Editing a nanobody against a Streptomyces acyl carrier protein

The starting design was a 115-residue nanobody, modelled against a helical face of an acyl carrier protein from Streptomyces. Its structures, and every verdict on whether an edit helped binding, came from computation rather than measurement.

Target: MTSSAAPLTTTEGIQTWLRARVSHYVNIPVEQIRIDVRLTDYGMDSLAALTFSGEIEDEYGIEVPATMAWDHPTIVAISVLLRRRIDDAATAS

Starting design: QVQLVESGGGLVQAGGSLRLSCAASGFTSTTGIRYWYRQAPGKEREWVAAIRLSDGIAEYADSVKGRFTISRDNAKNTVYLQMNSLKPEDTAVYYCYVIRGGNYWGQGTQVTVSA

The two are predicted to dock like this:
Amino acid sequence: MTSSAAPLTTTEGIQTWLRARVSHYVNIPVEQIRIDVRLTDYGMDSLAALTFSGEIEDEYGIEVPATMAWDHPTIVAISVLLRRRIDDAATAS
Amino acid sequence: QVQLVESGGGLVQAGGSLRLSCAASGFTSTTGIRYWYRQAPGKEREWVAAIRLSDGIAEYADSVKGRFTISRDNAKNTVYLQMNSLKPEDTAVYYCYVIRGGNYWGQGTQVTVSA
Repeated sequence: MTSSAAPLTTTEGIQTWLRARVSHYVNIPVEQIRIDVRLTDYGMDSLAALTFSGEIEDEYGIEVPATMAWDHPTIVAISVLLRRRIDDAATAS
Repeated sequence: QVQLVESGGGLVQAGGSLRLSCAASGFTSTTGIRYWYRQAPGKEREWVAAIRLSDGIAEYADSVKGRFTISRDNAKNTVYLQMNSLKPEDTAVYYCYVIRGGNYWGQGTQVTVSA
């Protein structure tokens, strides 16, 4: 994994990264991606959601639930999940 | 280095079955997504199926739902595509694909379905 200077694990860093990835999957400019809007409202389908989950797992070296986009339907909700999983991975290793 | 090798392609009559394999080497993982794509002559490469390695949850393109099944064997670092009720329109080169710090494609295996 190339550590860009940017997998910052702060909430803001995670949210910035998530906005960029959602922008890519739904083909909407990143400046129009809000952290409090449901991903399905941007047109994110089940393949994109599955792809997104795999990219998250690879970028941050963690596991996320297959139901992530249903249980955590916004970028803000996902960032809370990721902070917790990152913290848990740091203490488990 | 990361390598993906597809196998199991061939010539089959319509209505028949084939099972494709994709063996990964140069890494092992129980997380992430493995994909099958296909490319028919003169067409863009299109997604066929995906499986999440951690729990085996899968998604399929509408054109193959009910006929194709993706599965994995994490112990062998291998994913499979079971293709049943094959149709001539399934004729394509089939590729496996993974995202793992980058995009990695296999070289493909030819599937030809004759009427």

Numbering runs sequentially along each chain and follows no antibody scheme. In the binder's CDR1, I33 lay against target L50 and G54, and Y35 hydrogen-bonded to target T51. Framework W47 rested on target L47. In CDR2, R52 touched target L50 and A66, formed a salt bridge with E57 and hydrogen-bonded to the V64 backbone. Binder I57 also met target A66, while binder E59 contacted target L50 and hydrogen-bonded to S46.

1. R52V with D55I gave a predicted loss in affinity. The variant had no reliable pose. In CDR2, D55 had only grazed target A66, whereas R52 had supplied a salt bridge and a hydrogen bond that valine cannot make. That made R52V the likelier cause, though the edits were not separated.

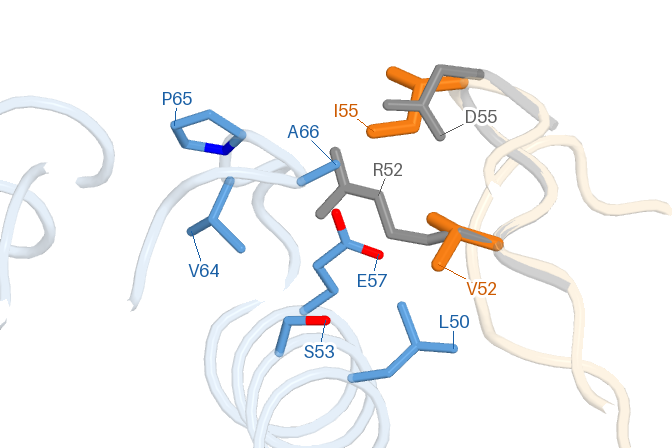
R52V and D55I laid onto the earlier pose near target L50, E57 and A66, with old side chains gray, new ones orange and target residues blue. Only one of the repeated predictions is pictured each time, with dashes for its possible hydrogen bonds; some don't hold up in repeat predictions, and the text doesn't count them.

2. The R52K variant was predicted to bind worse and was dropped. Lysine kept the positive charge, yet no convincing pose emerged. Arginine's longer reach and branched tip were probably needed to engage target E57 and the V64 backbone together.

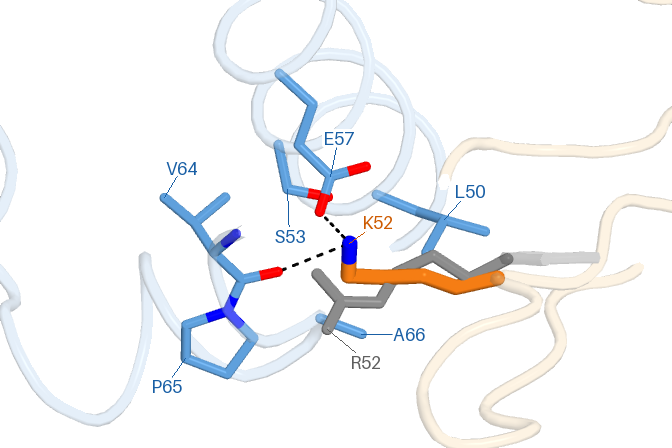
R52K beside target L50, E57, V64 and A66.

3. Introduced together, D55R and I99Y impaired predicted binding. Binder D55 had been at the fringe of target A66, and I99, in CDR3, at the fringe of target D58. Both replacements were bulkier and may have crowded the interface, but with no trustworthy pose neither could be singled out.

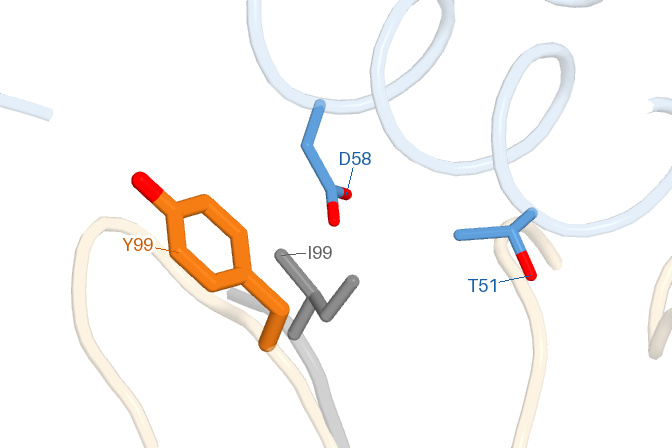
I99Y laid onto the earlier pose, with target T51 and D58.

4. With G32A, the modelled hold on the target was looser. This CDR1 glycine had only brushed target E57, yet one added methyl group left the binder without a dependable pose. The loop may have had no room there, or may have needed a backbone shape that glycine adopts most easily.

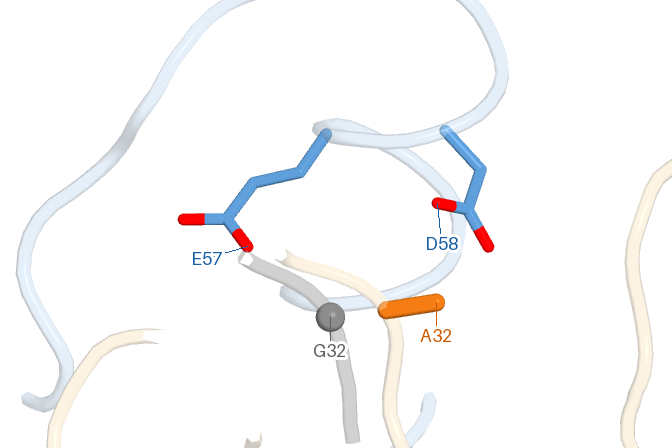
G32A next to target E57 and D58.

5. Y35W with R100I produced a computed loss in affinity. Y35 had hydrogen-bonded to target T51, and R100, in CDR3, had sat lightly against target D58. The edits removed a hydroxyl and a positive charge facing an acidic surface. Either could have mattered, and the complex was too uncertain to say which.

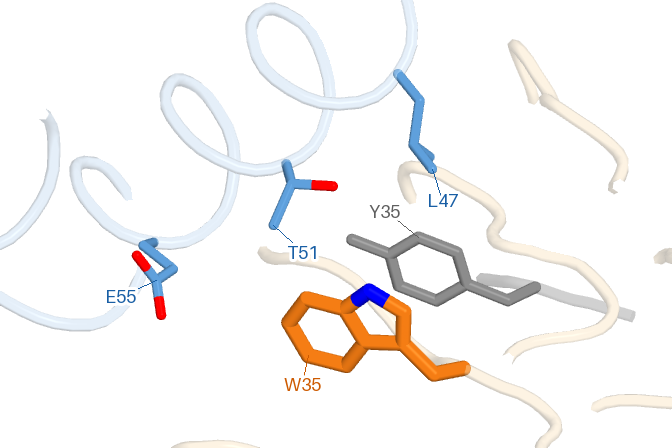
Y35W near target L47, T51 and E55.

6. The T31V and G101R variant was predicted to bind better and became the working design. In CDR1, T31 had just skimmed target E57, while valine packed against both E57 and E63, presumably along their carbon stems. In CDR3, G101 had made no lasting contact, while arginine reached target E59, a suitable neighbour for a positive charge.

   Elsewhere, the I33 backbone gained a hydrogen bond to target D58, binder E59 met target L47, and I99 settled on target E55. The Y35 bond to target T51 and the I57 contact with target A66 were lost. The two edits shared the credit.

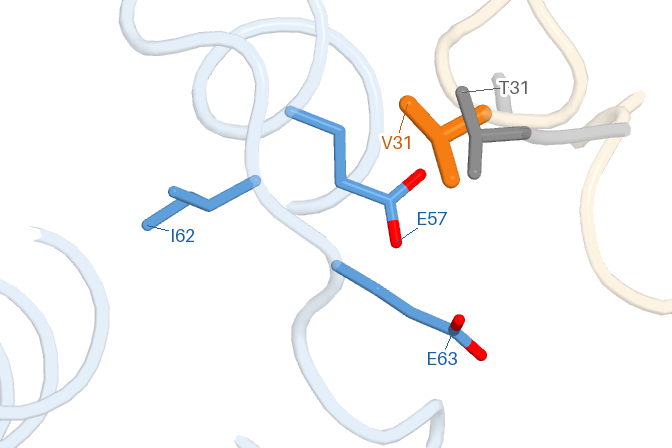
T31V with target E57, I62 and E63.

7. G32H and R52T together severely impaired predicted binding. The G32 backbone had by now formed a hydrogen bond to target E57, the salt-bridge partner of R52, so both edits struck at the grip on one glutamate. No credible pose remained. Each position had already resisted a milder change, so either edit could have been enough.

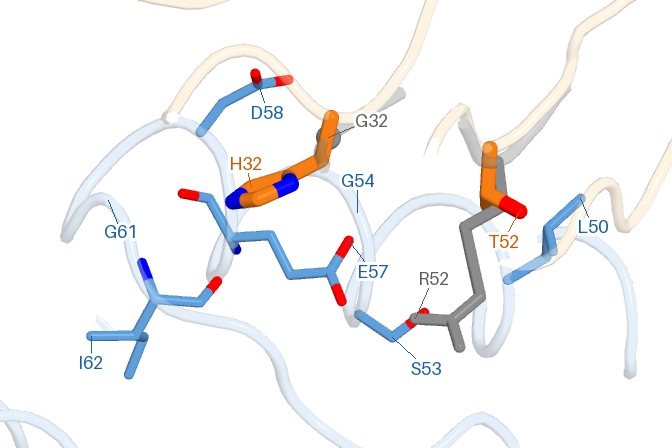
R52T and G32H laid onto the earlier pose, with target L50, G54, E57 and D58.

8. I99T tightened the modelled hold and joined the working design. Isoleucine had pressed on target E55, whereas threonine only brushed E55 and D58, and R101 lost its contact with target E59. Those thinner contacts did not explain the gain. Possibly a polar side chain was easier to accommodate beside two carboxylates than a hydrocarbon.

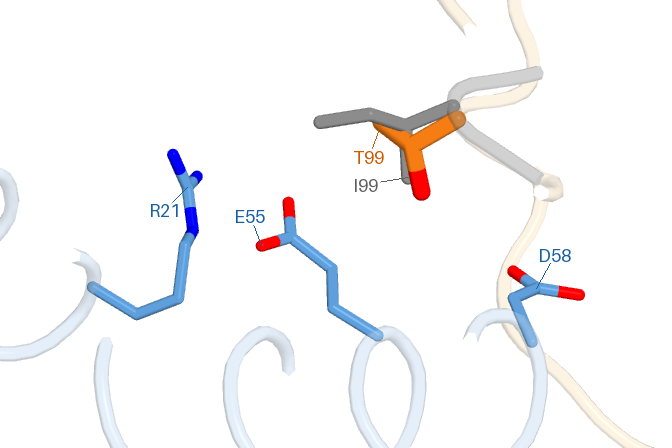
I99T near target R21, E55 and D58.

9. G32F brought a large predicted loss in affinity. The glycine backbone had been bonded to target E57, and with phenylalanine the binder could not be placed reliably. Where even alanine had been too much, an aromatic ring plausibly kept the loop from approaching the helix.

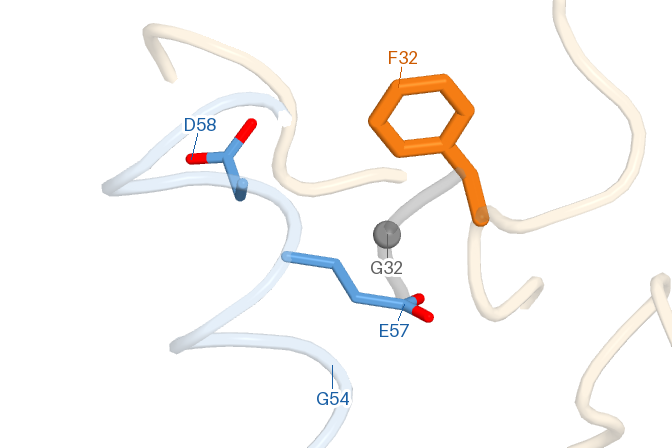
G32F beside target G54, E57 and D58.

10. The T99R variant was expected to bind better and became the working design. In place of threonine's glancing contacts, arginine packed against target E55 and R21. Binder R101 also regained target E59, added a backbone hydrogen bond to it and reached target P7. The new charge sat close to the like charge of target R21, but the extra packing and acidic surroundings apparently outweighed any repulsion.

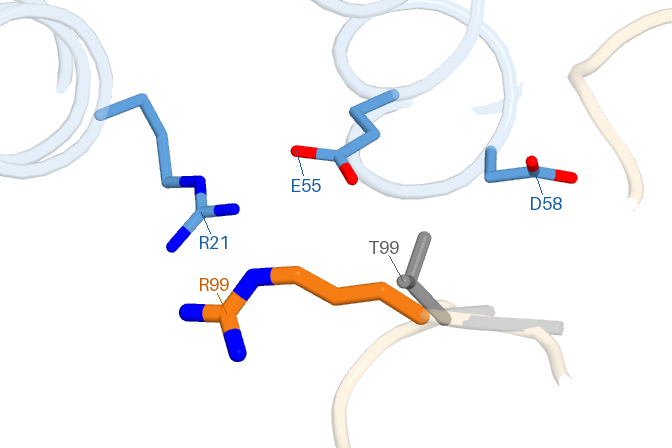
T99R with target R21, E55 and D58.

11. Introducing G32Y with V98L sharply impaired predicted binding. G32 had made its backbone bond to target E57, while V98, in CDR3, had hardly met target D58. The variant found no clear pose. The earlier results at position 32 made tyrosine the main suspect, and the effect of V98L alone stayed unknown.

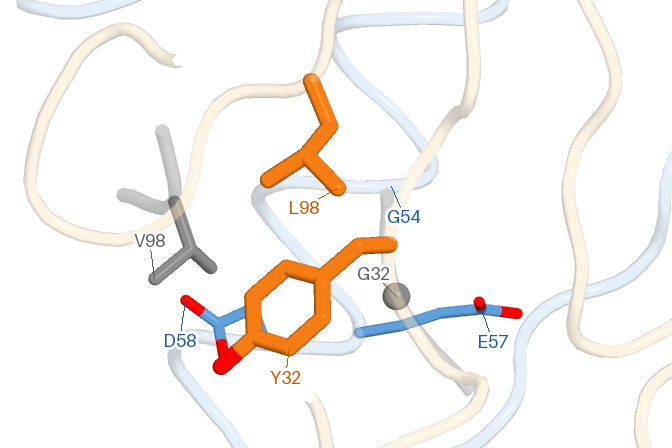
G32Y and V98L near target G54, E57 and D58.

12. With R34Q and R99S, the modelled hold was far looser. R34, in CDR1, had formed a salt bridge with target D58, and glutamine kept no stable contact. Serine only grazed target E55 and D58, giving up the packing of R99 on R21 and E55. Binder R101 also lost its hydrogen bonds to target E59. New links from binder S54 to target E57 and from R100 to target D58 did not compensate. Removing two positive charges from this acidic patch was probably costly, though their shares were unclear.

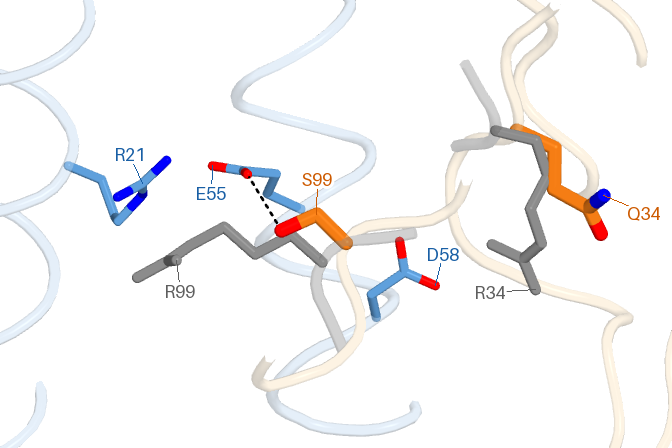
R99S and R34Q with target R21, E55 and D58.

13. R52N caused a large computed loss in affinity. At this stage R52 lay against target L50 and A66, hydrogen-bonded to S53 and paired with E57. Asparagine can form hydrogen bonds but is short and neutral, and no reliable pose was found. With the lysine result, this suggested that both charge and arginine's shape mattered.

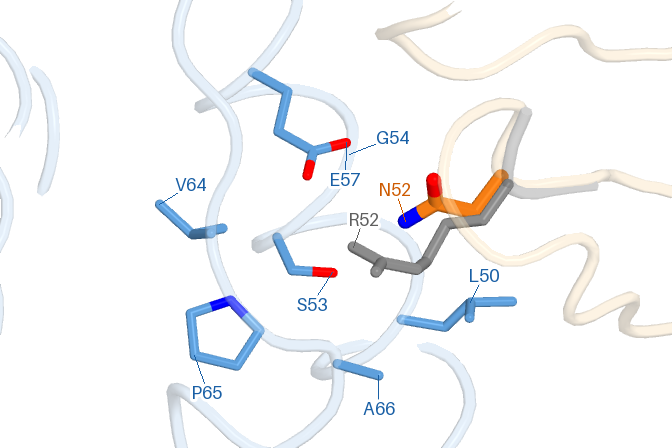
R52N laid onto the earlier pose, with target L50, S53, E57 and A66.

14. The R34H variant was predicted to bind far worse and was dropped. Histidine, shorter and mostly uncharged, lost the salt bridge to target D58 and found no lasting replacement. The neighbours suffered too: I33 came off target E55, and Y35 lost both its packing on T51 and its hydrogen bond to E55. The bridge seemed to hold this stretch of CDR1 against the helix.

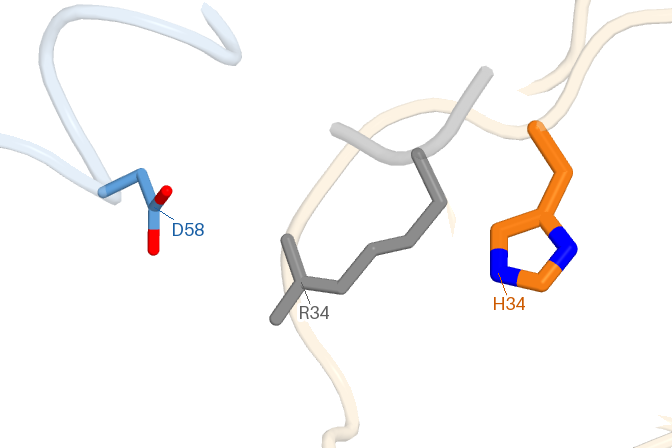
R34H and target D58.

15. On its own, R99L greatly impaired predicted binding. Leucine still lay against target E55, but no longer reached R21. It relieved the like-charge pairing with R21, evidently to no net benefit. Much as with isoleucine, a purely hydrophobic side chain appeared to suit this charged patch poorly.

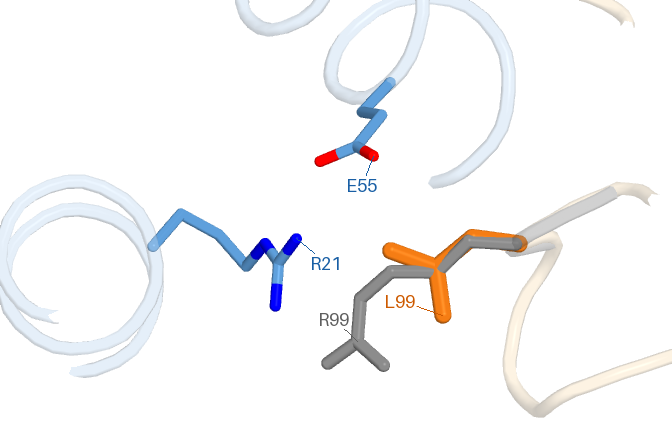
R99L beside target R21 and E55.

16. G32Q made the modelled hold much looser. The glycine had offered only its backbone to target E57, and a flexible, polar side chain left the pose as unresolved as the rings had. The difficulty therefore seemed to lie in having any side chain there.

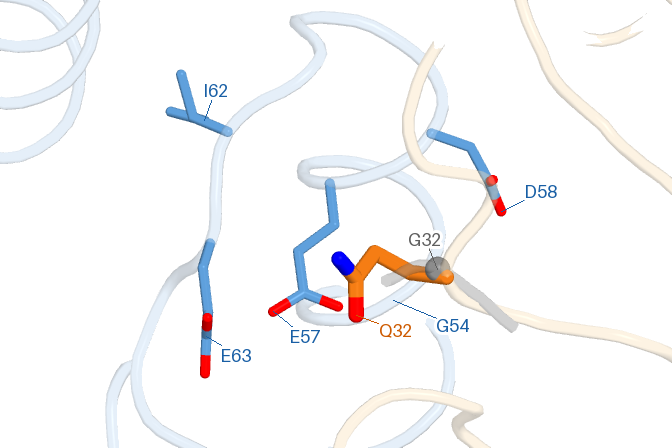
G32Q laid onto the earlier pose, with target G54, E57, D58 and E63.

17. N103G gave a large predicted loss in affinity. Neither residue at this CDR3 position kept up any contact with the target, but nearby R101 lost its packing on target E59 and its hydrogen bond to that residue's backbone. The effect looked indirect: glycine may have loosened the loop that presented R101.

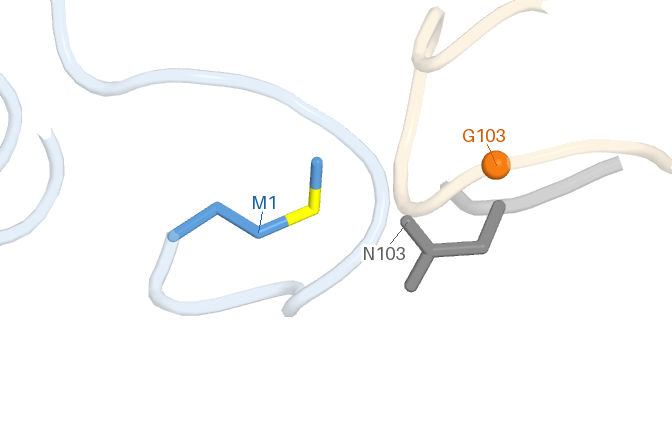
N103G, shown with target M1.

18. The A58W variant showed no clear predicted gain or loss, so the working design kept alanine. Both side chains at this CDR2 position only skirted target L50. The large ring probably pointed away from the interface, adding bulk without useful contact.

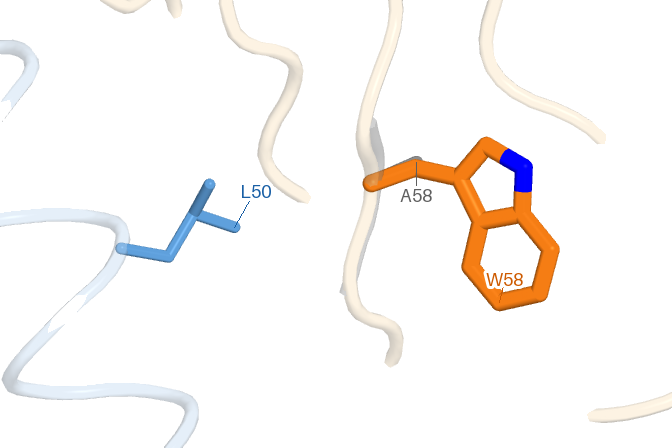
A58W near target L50.

The best design was the one from round 10, carrying T31V, G101R and arginine at position 99, reached by way of threonine. It was predicted to bind far better than the start, although its modelled interface was only moderately confident.

Best design: QVQLVESGGGLVQAGGSLRLSCAASGFTSTVGIRYWYRQAPGKEREWVAAIRLSDGIAEYADSVKGRFTISRDNAKNTVYLQMNSLKPEDTAVYYCYVRRRGNYWGQGTQVTVSA

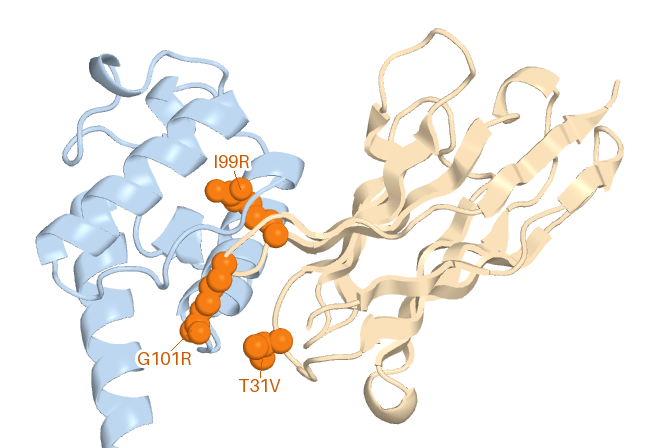
The whole final complex, with the target pale blue, the binder pale orange and the side chains that differ from the start as orange spheres.

The predictions favored a binder that covered the target's hydrophobic L47 and L50 and met the adjoining acidic stretch with arginines. Binder I33, W47, I57 and E59 supplied that cover, and Y35 lay on target T51 while hydrogen-bonding to E55. Of these, only Y35 was edited, and never alone. Among the arginines, R52 paired with target E57, R34 paired with D58, and R99 packed against E55 and R21, each supported by single edits. Binder R100 on target D58, R101 on target E59 and P7, and the small hydrophobic V31 on target E57 and E63 completed the interface, but were tested only in paired edits.

The predictions also favored glycine at binder position 32, with its backbone against target E57, and keeping N103 despite its lack of direct contact. They argued against any tested side chain at 32, shorter or neutral replacements at 34 and 52 (even lysine at 52), and hydrophobic residues at 99. Extra bulk at binder position 58 was tolerated but brought no predicted benefit.